Binding a nanobody to a CYTH domain-containing protein

The target is a CYTH domain-containing protein from Actinomycetes: MRPEKVEIKVTLADAHDPAAAARHVEKAIERLELQGGDPWTVVFCEDITDAAASTALLDIGVVLRVRGKTATAGDSTIKLRPSRWSQLDPEYFENVDADGDNVEDLKIEADWAGEKRSLAASMTVKWSDSRLATASADGRPVTELFSKKQLDFLATCSVGRVNLAAVSMLPPITATRFEEFTIDGLTSKVRGERWRVDGLDFLELSIVAKPKAAVAAQAALTAFMQQKQLPVDDSQVSKTRRVLEHLIAKSTI

The starting nanobody, numbered consecutively along its chain, is: QVQLQESGGGLVQAGGSLRVSCAASGRFSGYLSMAWFRQAPGKEREFLAAMNWDGKTKYGDSVRGRFTISRDYAKNSVDLQLDGLRPEDTAVYYCAATFLLFPVTKPEEYAYWGQGTQVTVSS

Every structure and every effect on binding described here is predicted by computation, not measured.

The first trial puts histidine in place of the binder's Phe28, asparagine in place of Tyr31 and tyrosine in place of Phe99. Predicted affinity decreases. In the starting design, Phe28 of CDR1 lies against the target's Ile48, Met169, Leu170, Pro171 and Ser251. Tyr31 touches the target's Pro171 and hydrogen-bonds to its Asp198, while Phe99 of CDR3 meets its Ser136 and Pro172. The variant cannot be placed reliably. More polar side chains probably suit these largely nonpolar surfaces poorly, though no single change can be blamed.

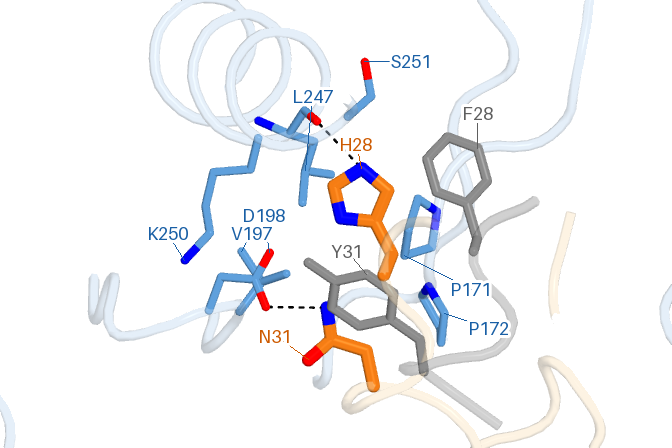
Histidine for Phe28 and asparagine for Tyr31 near the target's Pro171, Asp198 and Ser251, with old side chains gray, new ones orange and target residues blue. Here and below, any dashes link polar atoms that lie close in one sampled model; the discussion ignores those that don't recur across predictions.

The second trial, again from the starting design, has glycine in place of Phe99, and the nanobody is less likely to bind, by the model. No dependable pose emerges. Glycine has no side chain to cover the target's Ser136 and Pro172, and it loosens the backbone, so the loop may lose both a support and its shape.

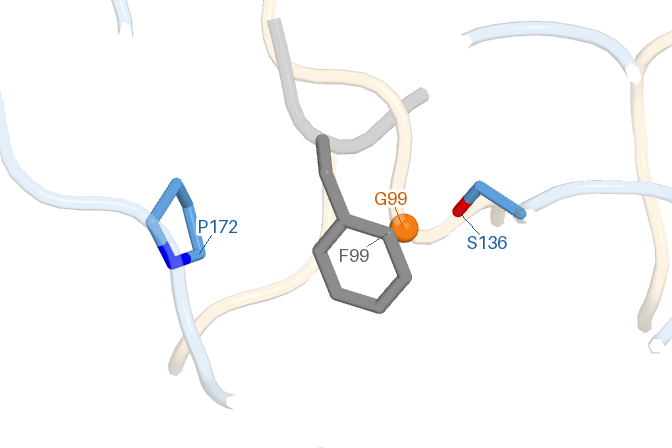
Glycine for Phe99, with the target's Ser136 and Pro172.

In the third trial, leucine in place of Phe99 and proline in place of Phe102 bring a predicted gain. Leu99 gives up the target's Ser136 but keeps Pro172, and its backbone forms a hydrogen bond to the target's Thr41. Pro102 rests on the target's Pro39, as the phenylalanine did. Between them, the binder's Leu100 shifts from the target's Leu132 to Gly68 and Thr70. CDR3 appears to have settled differently, perhaps stiffened by the proline. Both changes are kept in what becomes the best design so far.

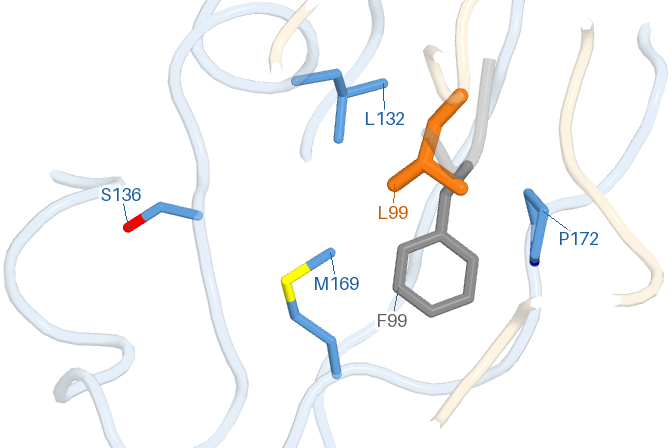
Leucine for Phe99, with the target's Leu132, Ser136, Met169 and Pro172.

The fourth trial sets tryptophan in place of Pro102, glutamate in place of Tyr110 and asparagine in place of Ala111. Predicted affinity falls sharply, and the model finds no convincing pose. Tyr110 and Ala111 only grazed the target around Ala133, so lost contacts there explain little. Tryptophan may fit badly beside the target's Pro39, or the three changes may disturb the fold of CDR3. None is retained.

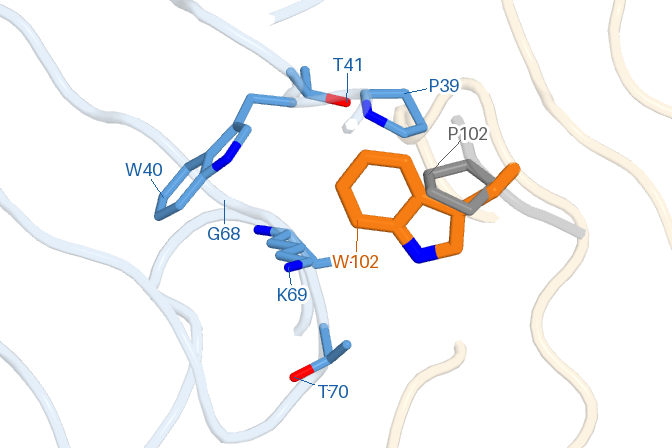
Tryptophan for Pro102, laid onto the earlier design's pose near the target's Pro39, Trp40 and Thr41.

With glutamate in place of Asp54 in CDR2, the fifth trial's only change, predicted affinity increases. The aspartate made no lasting contact. Glutamate forms a salt bridge with the target's Arg196, and both touches and hydrogen-bonds to its Thr174. The charge is the same, so the extra methylene group probably brings the carboxylate within reach of these partners. Glu54 is carried forward.

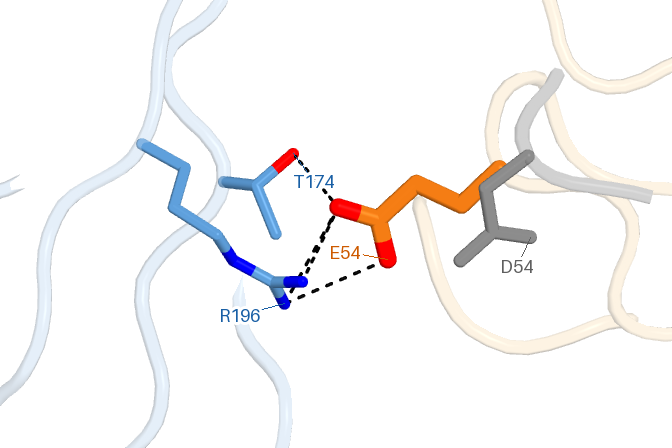
Glutamate for Asp54, with the target's Thr174 and Arg196.

The sixth trial has proline in place of Glu54, and the modelled interface deteriorates greatly. All of that residue's contacts with the target's Thr174 and Arg196 vanish. Proline offers neither a charge nor a polar side chain, and its ring may also distort the CDR2 turn. The glutamate stays.

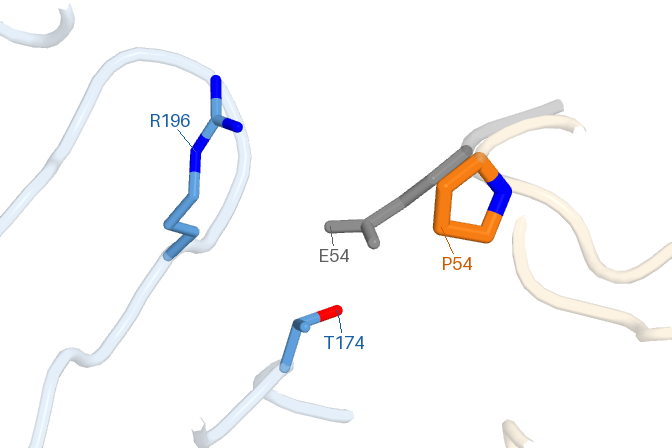
Proline for Glu54, with the target's Thr174 and Arg196.

The seventh trial combines isoleucine in place of Phe28, aspartate in place of Leu100 and phenylalanine in place of Ala111. The result is a large predicted loss, with no trustworthy pose. Phe28 had covered the target's Met169, Leu170 and Pro171, Leu100 had lain on its Gly68 and Thr70, and Ala111 had just brushed its Ala133. A charge where leucine was packed is a plausible cost, but so are the lost ring at 28 and the added bulk at 111. All three are dropped.

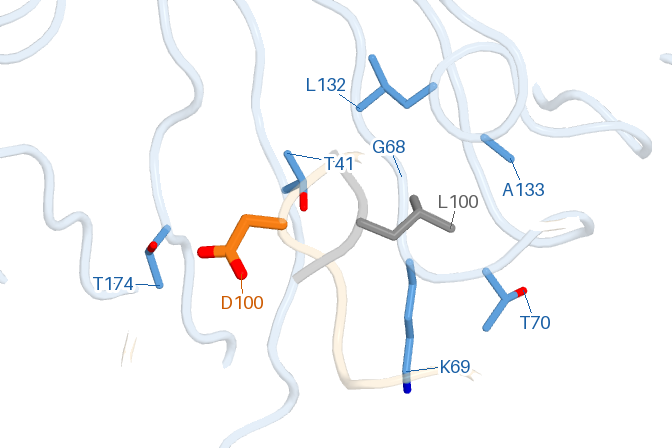
Aspartate for Leu100, laid onto the earlier design's pose near the target's Gly68, Thr70 and Leu132.

In the eighth trial, glutamine in place of Glu54 and proline in place of Ala111 leave the nanobody less likely to bind, by the model. Glutamine preserves the hydrogen bond to the target's Thr174, but loses the packing there and the salt bridge to Arg196. Pro111 sits more closely on the target's Ala133 than alanine did. Since glutamine has glutamate's length without its charge, the result suggests that charge matters, although the proline may share the blame. Neither change is kept.

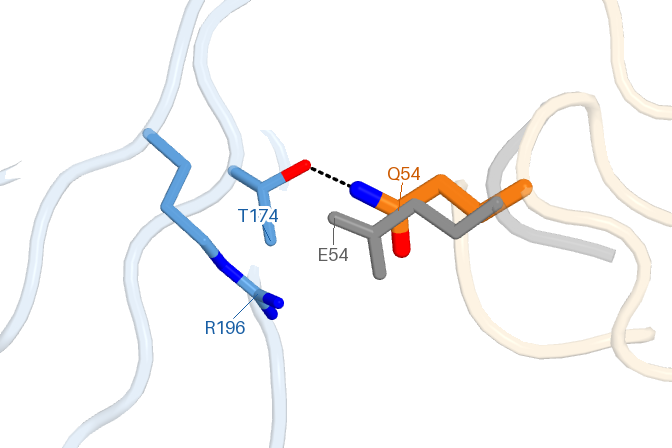
Glutamine for Glu54, with the target's Thr174 and Arg196.

The ninth trial puts glutamate in place of Phe28, and predicted affinity falls. The ring's contacts with the target's Met169, Leu170 and Pro171 disappear, and glutamate finds none of its own. This nonpolar patch presumably offers nothing to repay a carboxylate for leaving water. Phe28 remains.

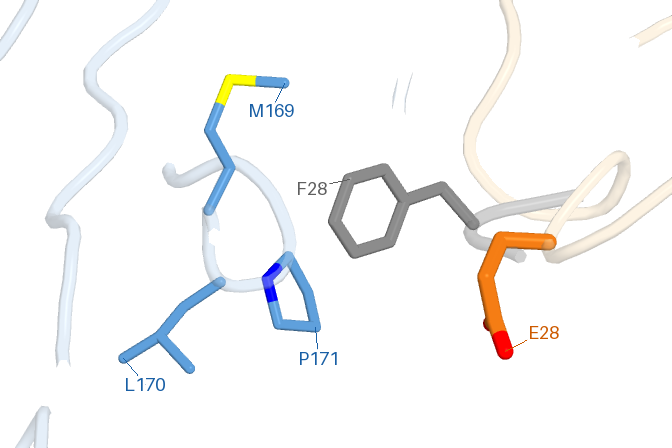
Glutamate for Phe28, with the target's Met169, Leu170 and Pro171.

Valine in place of Leu101 is the tenth trial, and the modelled interface improves. Like leucine, valine makes a backbone hydrogen bond to the target's Thr41 and touches Thr174, but it also packs against Thr41. A short side chain that branches near the backbone seems to fit better between these two strand residues. Elsewhere, the binder's Arg27 gains contact with the target's Ala137, and Leu99 loses its backbone bond to Thr41. Val101 joins the best design so far.

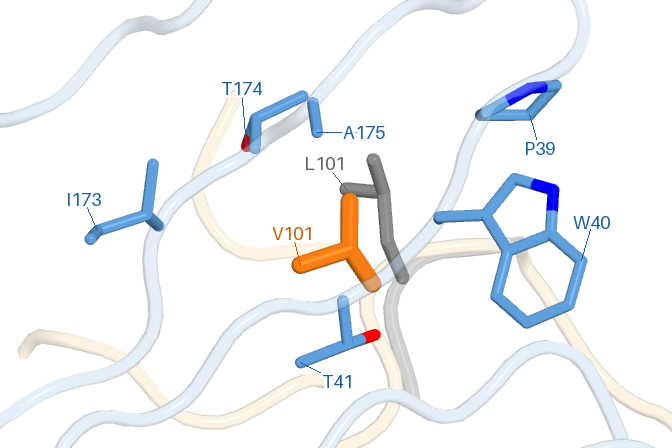
Valine for Leu101, with the target's Thr41 and Thr174.

The eleventh trial introduces phenylalanine in place of Trp53, phenylalanine in place of Leu99 and threonine in place of Val101. Predicted affinity rises. Phe53 rests against the target's Asp198, which tryptophan scarcely reached. Phe99 extends beyond leucine's contact with Pro172 to the target's Val43, Leu132 and Met169, a hydrophobic cluster that it did not engage in the starting design.

Thr101 keeps the backbone bond, adds hydrogen bonds to the target's Thr41 and Thr174, and now packs on Pro172. Threonine is shaped like valine but bears a hydroxyl group, a natural match for two other threonines. In CDR1, Arg27 and Phe28 take up contact with the target's Ile48 and let go of Met169, and Arg27 also leaves Ala137. The three changes go forward together, their separate contributions unknown.

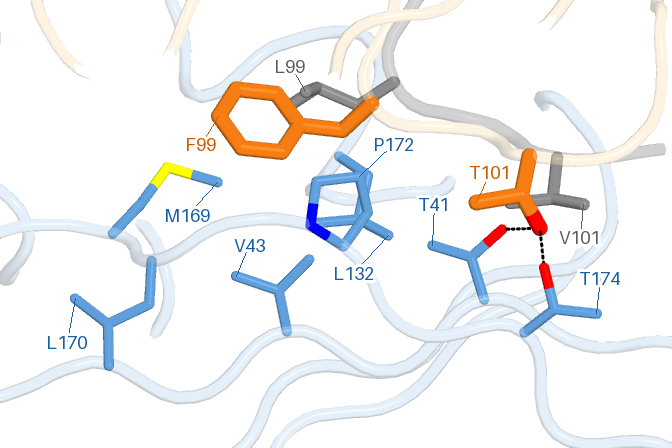
Threonine for Val101 and phenylalanine for Leu99, with the target's Thr41, Val43, Leu132, Met169, Pro172 and Thr174.

The twelfth trial uses methionine in place of Phe99, aspartate in place of Leu100 and serine in place of Glu108. Predicted affinity decreases steeply. Met99 holds the target's Met169 and Pro172 but misses Val43 and Leu132. Asp100 only skims the surface where leucine covered the target's Gly68, Thr70 and Leu132. Position 108 is marginal with either residue, though the neighboring Glu109 loses its hydrogen bond to the backbone of the target's Ala71. New contacts from the binder's Glu54, Thr101 and Ala111 apparently cannot offset the thinner hydrophobic packing, and the variant is set aside.

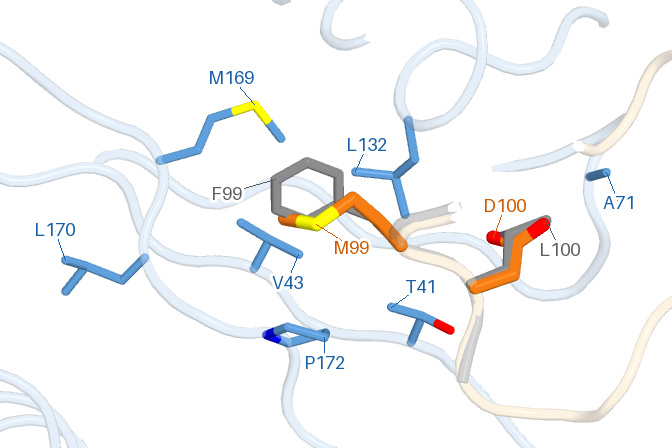
Methionine for Phe99 and aspartate for Leu100, with the target's Val43, Leu132, Met169 and Pro172.

In the thirteenth trial, threonine in place of Phe28 and aspartate in place of Glu109 give a predicted loss. Threonine keeps none of the ring's contacts with the target's Ile48, Leu170, Pro171 and Ser251. Asp109 still hydrogen-bonds to the backbone of the target's Ala71 but no longer packs against it, and the binder's Phe53 slips off the target's Asp198. The uncovered patch at position 28 is the likelier cause, given the earlier result with glutamate there. Both changes are discarded.

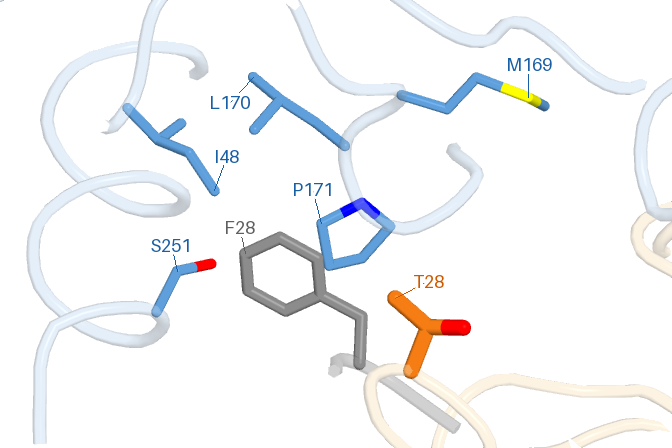
Threonine for Phe28, with the target's Ile48, Leu170, Pro171 and Ser251.

The fourteenth trial has isoleucine in place of Leu32, leucine in place of Phe99 and valine in place of Leu100. By the model, this variant is far less likely to bind. Ile32 loses a faint contact with the target's Pro172. Leu99 touches the target's Ser136 and Pro172, abandoning Val43, Leu132 and Met169, while Val100 keeps Thr70 and trades Gly68 and Leu132 for Ala71. The binder also loses its contacts with Ile48 and that of Phe53 with Asp198, despite new ones from Arg27, Tyr31 and Thr101. All three replacements are hydrophobic, which suggests that size and shape matter too. Leu99 was part of a predicted gain earlier, so its value may depend on its neighbors.

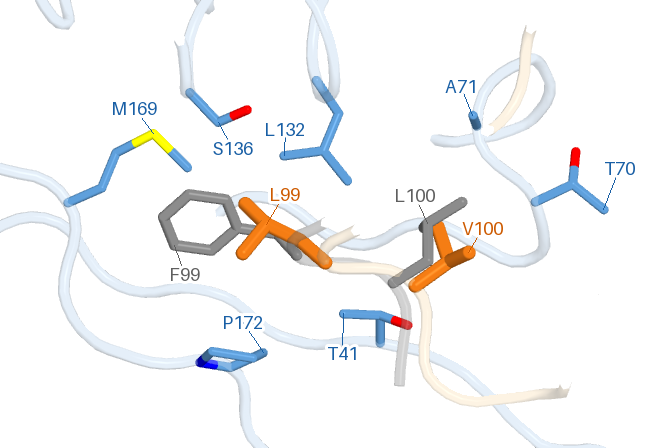
Valine for Leu100 and leucine for Phe99, with the target's Thr70, Ala71, Leu132, Ser136 and Pro172.

The best design overall comes from the eleventh trial. It differs from the start by Phe53, Glu54, Thr101 and Pro102, its predicted affinity is much higher, and its interface is modelled with confidence. Its sequence is: QVQLQESGGGLVQAGGSLRVSCAASGRFSGYLSMAWFRQAPGKEREFLAAMNFEGKTKYGDSVRGRFTISRDYAKNSVDLQLDGLRPEDTAVYYCAATFLTPPVTKPEEYAYWGQGTQVTVSS

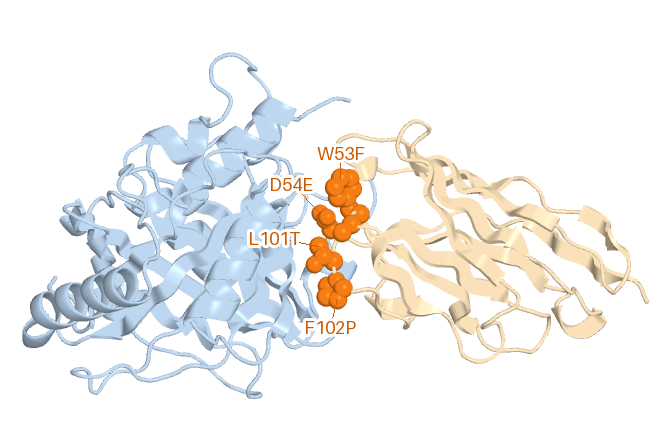
The final complex, with the target pale blue, the binder pale orange and side chains that differ from the start as orange spheres.

The predictions favor a binder that covers this target's nonpolar patches with large, well-fitted side chains. Phenylalanine at 28 serves the target's Ile48, Leu170 and Pro171, phenylalanine at 99 serves Val43, Leu132, Met169 and Pro172, and leucine at 100 spans Gly68, Thr70 and Leu132. Position 101 does best with a short, branched residue, with threonine able to hydrogen-bond to the target's Thr41 and Thr174. Around this core, the binder's Tyr31 and Phe53 meet the target's Asp198, Pro102 meets Pro39, and Glu109 bonds to the backbone of Ala71. Glutamate is favored at 54, probably for its reach toward the target's Arg196, although that salt bridge is not a steady feature of the final model.

The predictions argue against glutamate at 28, glycine at 99 and proline at 54, each tested alone. Less certainly, because they came with other changes, they also disfavor other replacements for Phe28 and a charged or shorter side chain at 100.